# Shaping a nanobody against pyocin activator protein PrtN

A phenylalanine, with its broad aromatic ring, sits in a loop just beyond the first helix of the target, pyocin activator protein PrtN from Rhodobacterales. Both charged and nonpolar side chains lie around it.

Target sequence: MDTTELLLKHYGFRPYIPLAEAGSLWGHTEKTMKDKIDSGEIRLPYFTSDGKQKSVKLVRVANIATILDQRSAEADREFAKLWS

The binder is a nanobody (VHH), starting from this sequence: QVQLVESGGGSVQAGGSLRLSCAASGYISGIDFMGWFRQAPGKEREGVAALRTGRGSPYYADSVKGRFTVSLDNAKNTVYLQMNSLKPEDTALYYCAALELRSPPGNPPLNWDYWGQGTQVTVSA

Backbone model:
């Protein structure tokens, strides 16, 4: 089972979730998530269903999965350096 | 464009079995997931079971794990839901759905991309 499959199960089969909900994976509020995404620190695109800034901000679960896989691969490389 | 048509719903007594079918047609080559959702009266629609079309790696809601099996027949482009040990709480309108992971978010793209009309499952005590 790949990361996208695991996250879809975790989020109740929802392919899109509120940014506020996604932020719990970083321990961040929605505002903190938005600020870090806008600054380029977190590479997780968000959007609104109607394109308006006041509407609920959403993220694609598959994009969260991509970030987690990238971070895991980075951690594996750093771990290997310490134990080589 | 994808069309989904469910069949196989009906009434059974608790402990019984039913098999739902969902035939997919149209531009199905872009579909990454197929699965089943259900909605009981007065409740929100919930995911039941799904699988990735390329690998057949199924996953289930906790409430149905061990009782329901989702499978895919690629030759017929048909996903099945085998429902065993049915309980009255499984009574719901069951929907087939399909998801394209690379589909751009349209206005409004809040859920799975394609849905069937639903098939009723009723389980009596």
């Amino acid at each position: 089972m790949d990361t996208t499959e695991l996250l879809l199960k975790h989020y109740g089969f929802r392919p899109y979730i509120p940014l506020a909900e996604a932020g719990s994976l970083w321990g961040h509020t929605e505002k903190t998530m938005k600020d870090k995404i806008d600054s380029g620190e977190i590479r997780l695109p968000y959007f609104t269903s109607d394109g308006k800034q006041k509407s609920v901000k959403l993220v694609r679960v598959a994009n969260i999965a991509t970030i987690l896989d990238q971070r895991s691969a980075e951690a594996d490389r750093e771990f290997a350096k310490l134990w080589s | 464009q994808v069309q989904l048509v469910e069949s196989g719903g009906g009434s059974v007594q608790a402990g019984g079995s039913l098999r739902l079918s969902c035939a997919a047609s149209g531009y199905i080559s872009g579909i990454d997931f197929m699965g089943w959702f259900r909605q009981a009266p007065g409740k929100e629609r919930e995911g039941v079971a799904a699988l990735r079309t390329g690998r057949g790696s199924p996953y289930y809601a906790d409430s149905v794990k061990g009782r329901f099996t989702v499978s895919l027949d690629n030759a017929k482009n048909t996903v099945y839901l085998q429902m065993n040990s049915l309980k009255p709480e499984d009574t719901a309108l069951y929907y087939c759905a399909a998801l394209e992971l690379r589909s751009p978010p349209g206005n409004p793209p809040l859920n799975w991309d394609y849905w069937g009309q639903g098939t009723q499952v009723t389980v009596s005590a």

Numbering is sequential along each chain and follows no antibody scheme. Every structure and binding outcome here comes from computation, with nothing measured. Each variant is made from the running best and compared with it, and only those predicted to be beneficial are carried forward. The starting design has no reliable modelled position on the target.

## Variant 1

Problem: What does E to Q at position 100, in the binder's CDR3, do?

Solution: It is predicted to be neutral. The acid becomes an uncharged amide, but neither version docks convincingly, so there are no contacts to compare.

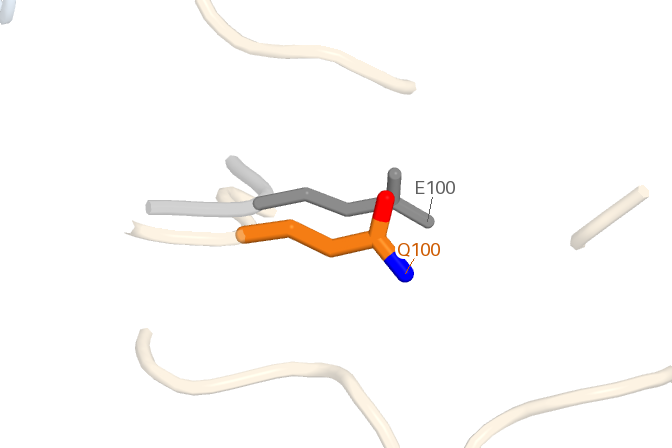
E to Q at position 100, with the old side chain gray and the new orange; target residues, blue in close-ups, are too distant to appear. Throughout, dashed lines are the polar contacts of just the one model drawn; the description keeps to bonds found in a majority of the models.

## Variant 2

Problem: How does S to Y at position 57 (CDR2) fare alongside P to E at position 104 and P to R at position 105 (both CDR3)?

Solution: The trio is predicted to be deleterious. Losing two prolines might loosen CDR3, but without a dependable pose, contacts cannot explain the result.

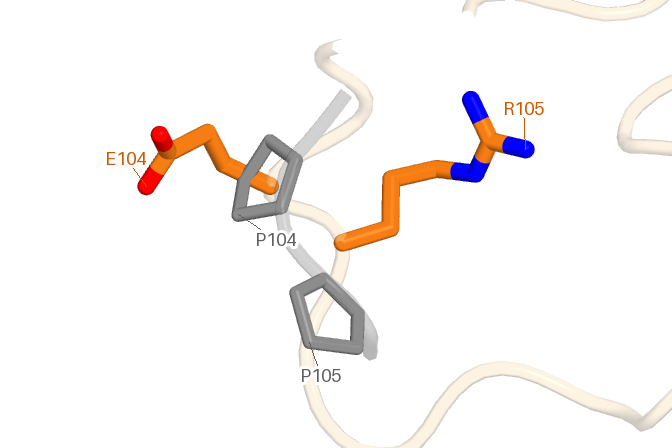
P to E at position 104 and P to R at position 105, with the old binder overlaid on the new pose and no target residue in range.

## Variant 3

Problem: What follows from L to M at position 99, in CDR3?

Solution: This substitution is predicted to be deleterious. A branched nonpolar side chain becomes a more flexible one, but placement remains uncertain, and so does the cause.

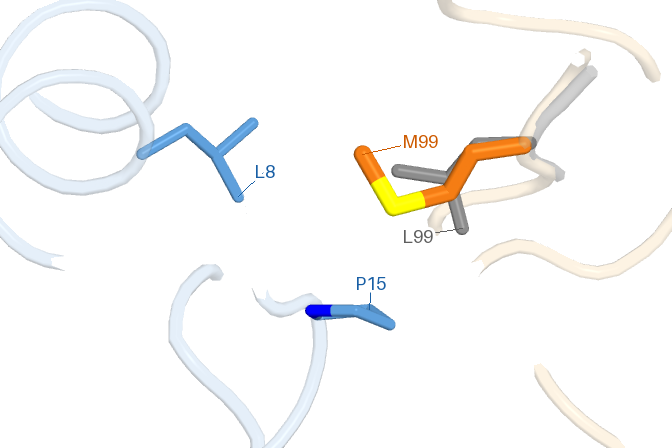
L to M at position 99, with target L8 and P15.

## Variant 4

Problem: What is the effect of A to F at position 50, in CDR2?

Solution: It is predicted to be beneficial and gives a new running best. The binder now adopts a credible pose, with F50 against target L8, K9 and F13. The ring probably covers a nonpolar patch, including the lysine's hydrocarbon stem, that alanine's methyl group cannot reach.

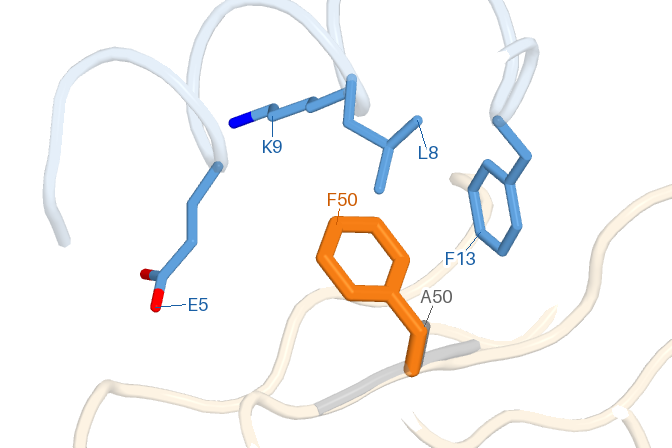
A to F at position 50, with target E5, L8, K9 and F13.

## Variant 5

Problem: How does P to R at position 108, in CDR3, compare?

Solution: The prediction is neutral. The proline rests on target S49, whereas the arginine finds no lasting partner, suggesting that this contact contributes little.

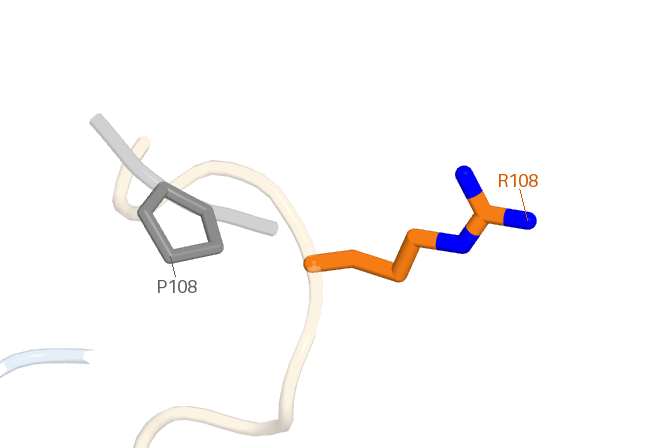
P to R at position 108, with the old binder overlaid on the new pose and no target residue nearby.

## Variant 6

Problem: What happens with F to V at position 50, in CDR2?

Solution: Valine is predicted to be deleterious. Without the ring against target L8, K9 and F13, the pose becomes unreliable again. Like alanine, valine is nonpolar but apparently too short to span this patch.

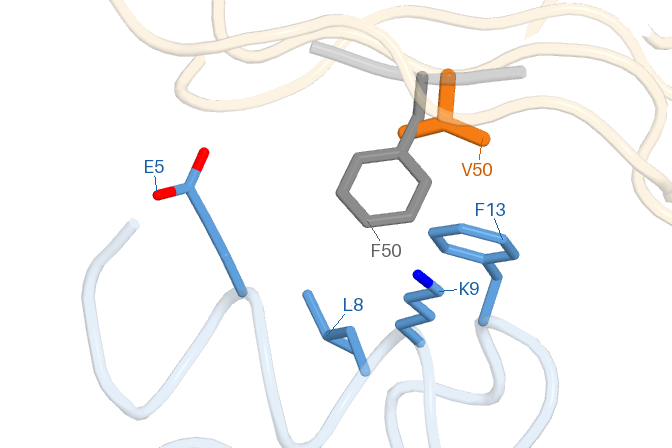
F to V at position 50, with target E5, L8, K9 and F13.

## Variant 7

Problem: What comes of combining F to W at position 33 (CDR1) with F to Y at position 50 and R to L at position 52 (both CDR2)?

Solution: The combination is predicted to be strongly deleterious. In the running best, binder F33 lies on target T4, E5 and L8, binder F50 covers its patch, and binder R52 forms salt bridges with target D2 and E5. The variant has no trustworthy pose. Tryptophan adds bulk, tyrosine adds a hydroxyl and leucine removes a complementary charge; any of these could contribute.

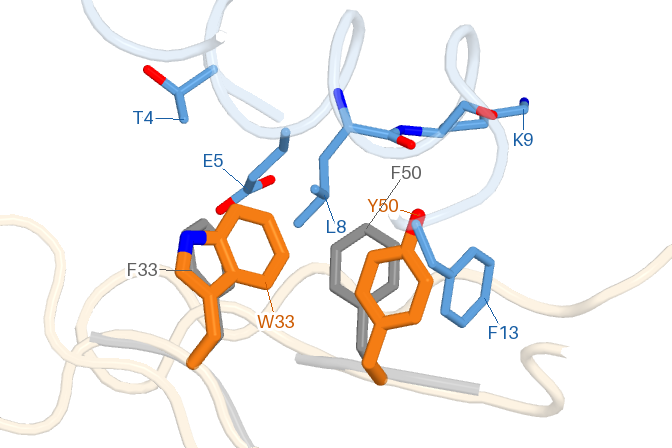
F to W at position 33 and F to Y at position 50, overlaid on the earlier pose, with target T4, E5, L8, K9 and F13.

## Variant 8

Problem: How does Y to L at position 59, in CDR2, fare?

Solution: Leucine is predicted to be deleterious. The tyrosine lies against target M1 and K9, while leucine meets M1 and E5. Binder R52 also loses its salt bridge to target E5, so a nonpolar neighbour may disturb that charge pair.

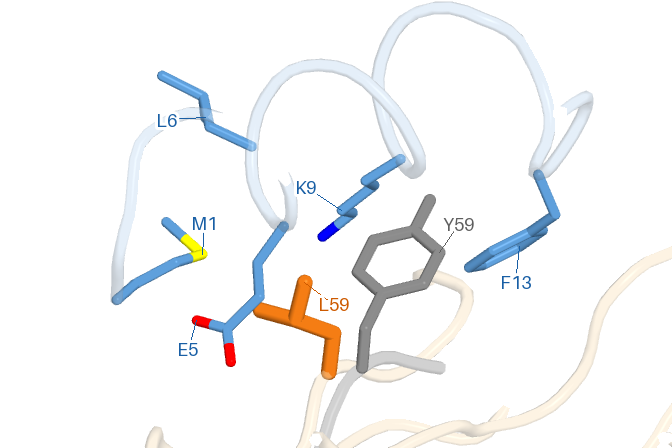
Y to L at position 59, with target M1, E5, L6, K9 and F13.

## Variant 9

Problem: What does Y to E at position 59 do?

Solution: Glutamate is predicted to be beneficial and joins the running best. It keeps the contact with target M1 but not K9, while binder P109 settles against target S49. A negative charge may suit the neighbourhood of target K9, although E59 forms no salt bridge to support that reading.

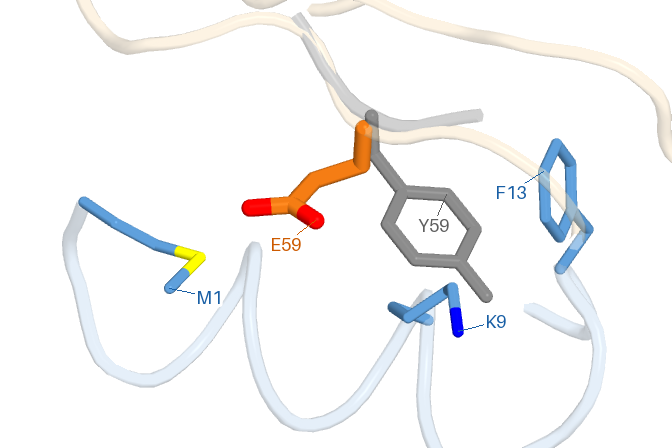
Y to E at position 59, with target M1, K9 and F13.

## Variant 10

Problem: What follows from R to S at position 102, in CDR3?

Solution: It is predicted to be neutral. Neither residue engages the target consistently, which may explain why length and charge are dispensable here.

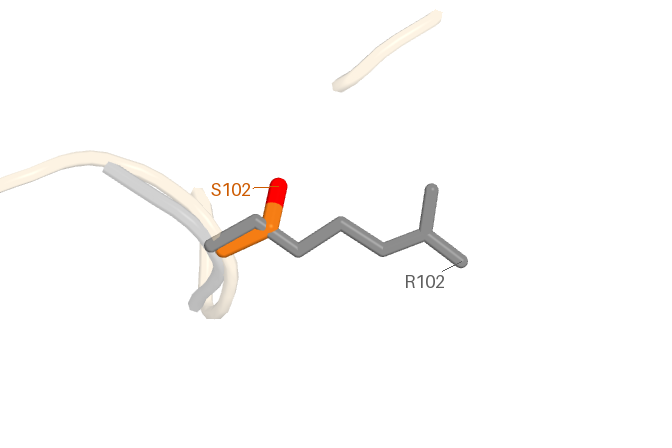
R to S at position 102, with no target residue close enough to draw.

## Variant 11

Problem: How does G to R at position 106, in CDR3, compare?

Solution: A neutral effect is predicted. Neither residue holds on to the target. Nearby, binder L110 gains contact with target Y16 as binder P109 leaves target S49, with no evident net gain.

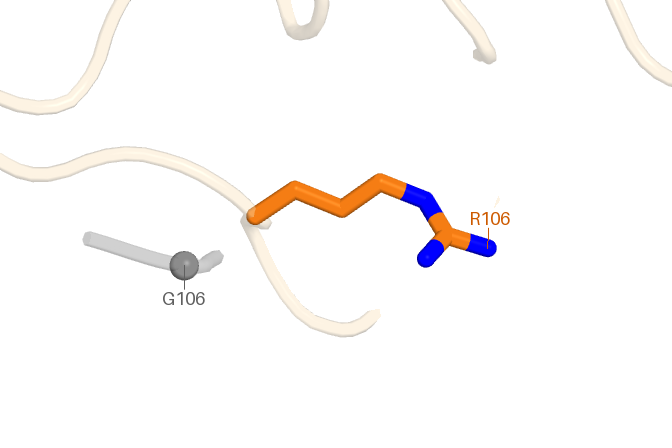
G to R at position 106, with no target residue in range.

## Variant 12

Problem: What happens with G to N at position 56, in CDR2?

Solution: Asparagine is predicted to be neutral. Like the glycine, it has no stable target partner. The contact with target S49 simply passes from binder P109 to L110.

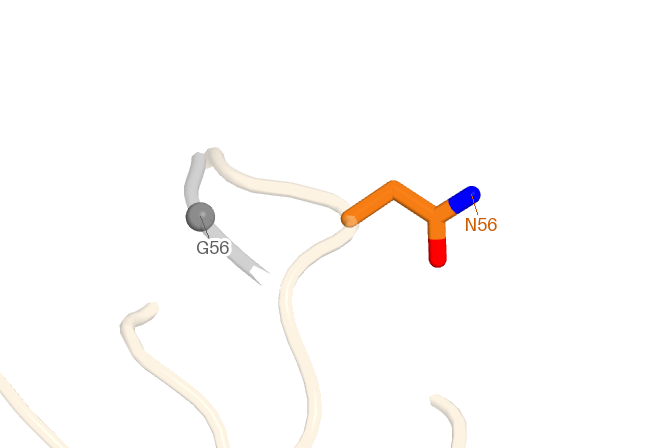
G to N at position 56, with the old binder overlaid on the new pose and no target residue nearby.

## Variant 13

Problem: What is the joint effect of S to L at position 57 and E to Y at position 59 (both CDR2), plus P to E at position 109 (CDR3)?

Solution: Together they are predicted to be deleterious. Position 57 only grazes target E5, before and after. Position 59 trades target M1 for packing against E5 and K9 and a hydrogen bond to E5, while position 109 loses target S49. Undoing the substitution of variant 9 plausibly costs something despite the new hydrogen bond, but the other two may share responsibility.

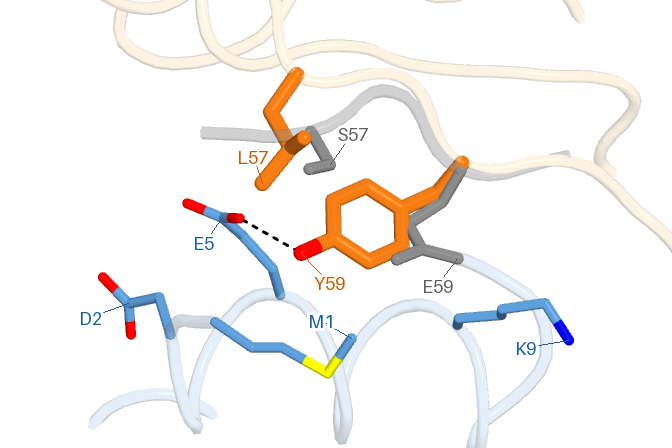
E to Y at position 59 and S to L at position 57, with target M1, D2, E5 and K9.

## Variant 14

Problem: How does R to K at position 55, in CDR2, fare?

Solution: The exchange is predicted to be neutral. Arginine only brushes target D2 and E5, and lysine keeps the charge without a persistent contact, so little seems to be lost. Binder L110 replaces P109 against target S49.

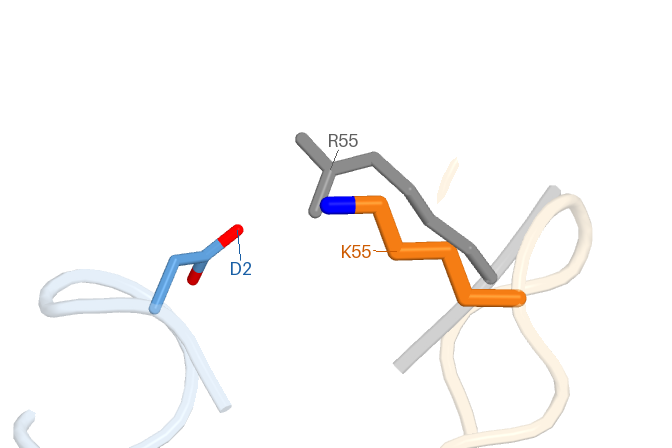
R to K at position 55, with target D2.

## Variant 15

Problem: What comes of G to S at position 30 (CDR1) together with G to R at position 106 and N to F at position 111 (both CDR3)?

Solution: The set is predicted to be beneficial, and all three enter the running best. Positions 30 and 106 have no lasting target contact in either design. Where binder N111 skims target P15 and Y16, F111 packs against both and against L58. Binder S103 gains a backbone hydrogen bond to target Y16, while binder P109 and L110 release target S49 and L58, respectively.

An aromatic ring on this largely nonpolar surface is the likeliest explanation, since the substitution at 106 is neutral alone. No variant isolates F111, however, so the gain belongs to the set.

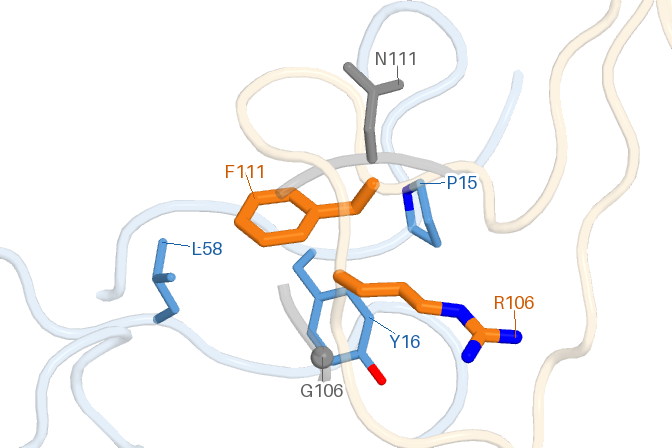
N to F at position 111 and G to R at position 106, with target P15, Y16 and L58.

## Variant 16

Problem: What does P to S at position 105, in CDR3, do?

Solution: Serine is predicted to be deleterious. Proline nestles against target Y16 and F47, and serine keeps neither contact. Binder S103 also loses its backbone hydrogen bonds to target Y16 and R60, and binder F111 parts from Y16. Proline's rigid ring probably both fits the aromatic surface and holds the loop in shape.

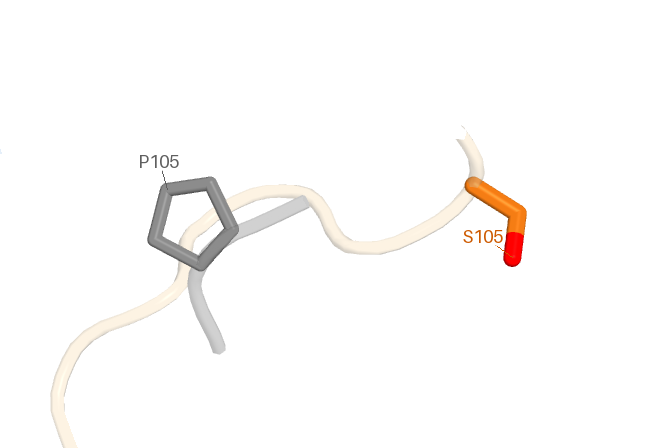
P to S at position 105, with the old binder overlaid on the new pose and no target residue in range.

## Variant 17

Problem: What follows from D to N at position 113, in CDR3?

Solution: Removing this charge is predicted to be neutral. Neither side chain has a steady target partner. Elsewhere, binder L99 meets target L8, binder K65 approaches the like-charged target K9, and binder S103 loses its backbone hydrogen bond to target R60. These shifts may be minor or may cancel.

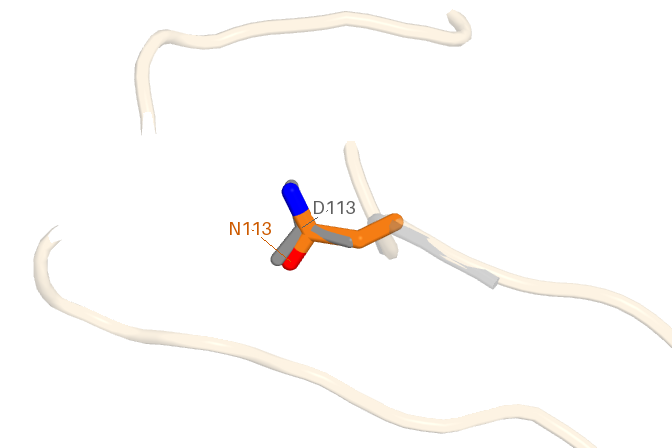
D to N at position 113, with no target residue nearby.

## Variant 18

Problem: How does G to S at position 54, in CDR2, compare?

Solution: The predicted effect is neutral. Neither residue maintains contact with the target. The backbone hydrogen bond between binder S103 and target R60 disappears here too, suggesting that it is dispensable.

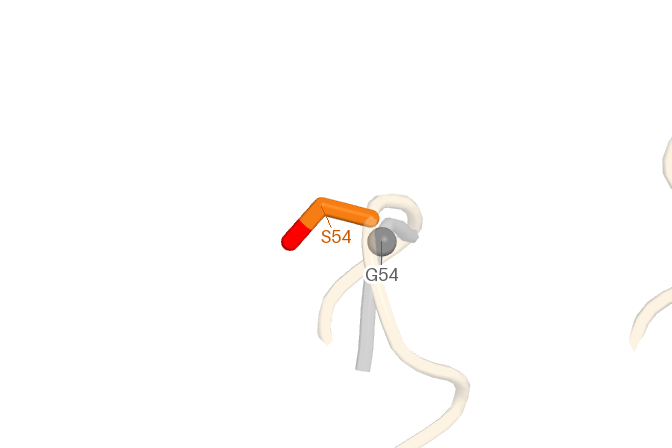
G to S at position 54, with no target residue close enough to draw.

## Variant 19

Problem: What happens with I to T at position 28, in CDR1?

Solution: Threonine is predicted to be neutral. It is smaller and more polar than isoleucine, which probably matters little because neither settles against the target.

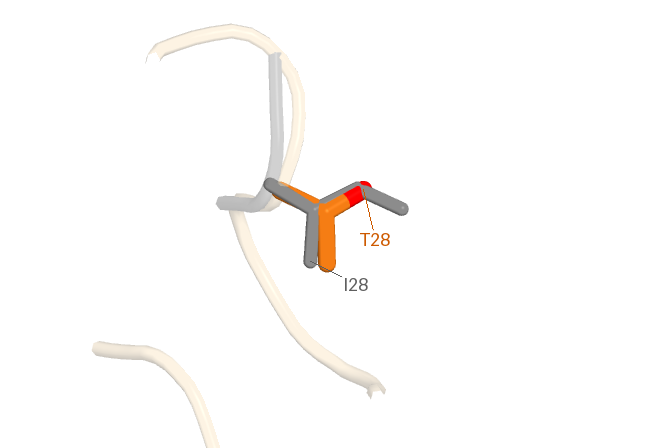
I to T at position 28, with no target residue in range.

## The overall best

Variant 15 is the overall best, predicted to be far better than the start, with moderate confidence in its modelled interface. It carries G to S at position 30, A to F at position 50, Y to E at position 59, G to R at position 106 and N to F at position 111.

Final sequence: QVQLVESGGGSVQAGGSLRLSCAASGYISSIDFMGWFRQAPGKEREGVAFLRTGRGSPEYADSVKGRFTVSLDNAKNTVYLQMNSLKPEDTALYYCAALELRSPPRNPPLFWDYWGQGTQVTVSA

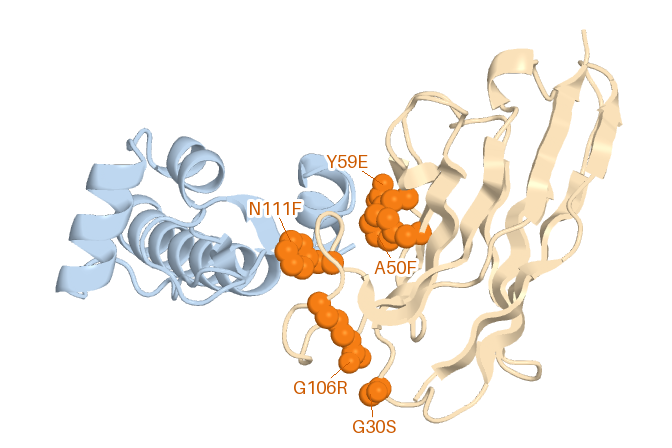
The whole final complex, with the target pale blue, the binder pale orange and side chains that differ from the start as orange spheres.

## What this target wants from a binder

The predictions favor aromatic rings along the target's first helix and the following loop. The clearest case is binder F50 on target L8, K9 and F13, flanked by binder F33 on the helix and binder F37 and W112 at target F13.

Around these rings, they favor complementary charges. In the final model, binder R52 pairs with target D2 and E5, binder R55 with target D2, and binder D62 with target K9. Glutamate is preferred to tyrosine or leucine at binder position 59, beside target M1 and K9.

In CDR3, they favor proline at 105 against target Y16 and F47 and, less certainly, phenylalanine at 111 against target P15, Y16 and L58. Binder L101 and S103 add backbone hydrogen bonds.

The predictions argue against a small side chain at binder position 50, leucine at 59, serine at 105, and the combination of W33, Y50 and L52. Single substitutions at positions that lack steady target contact in the docked binder bring no predicted gain.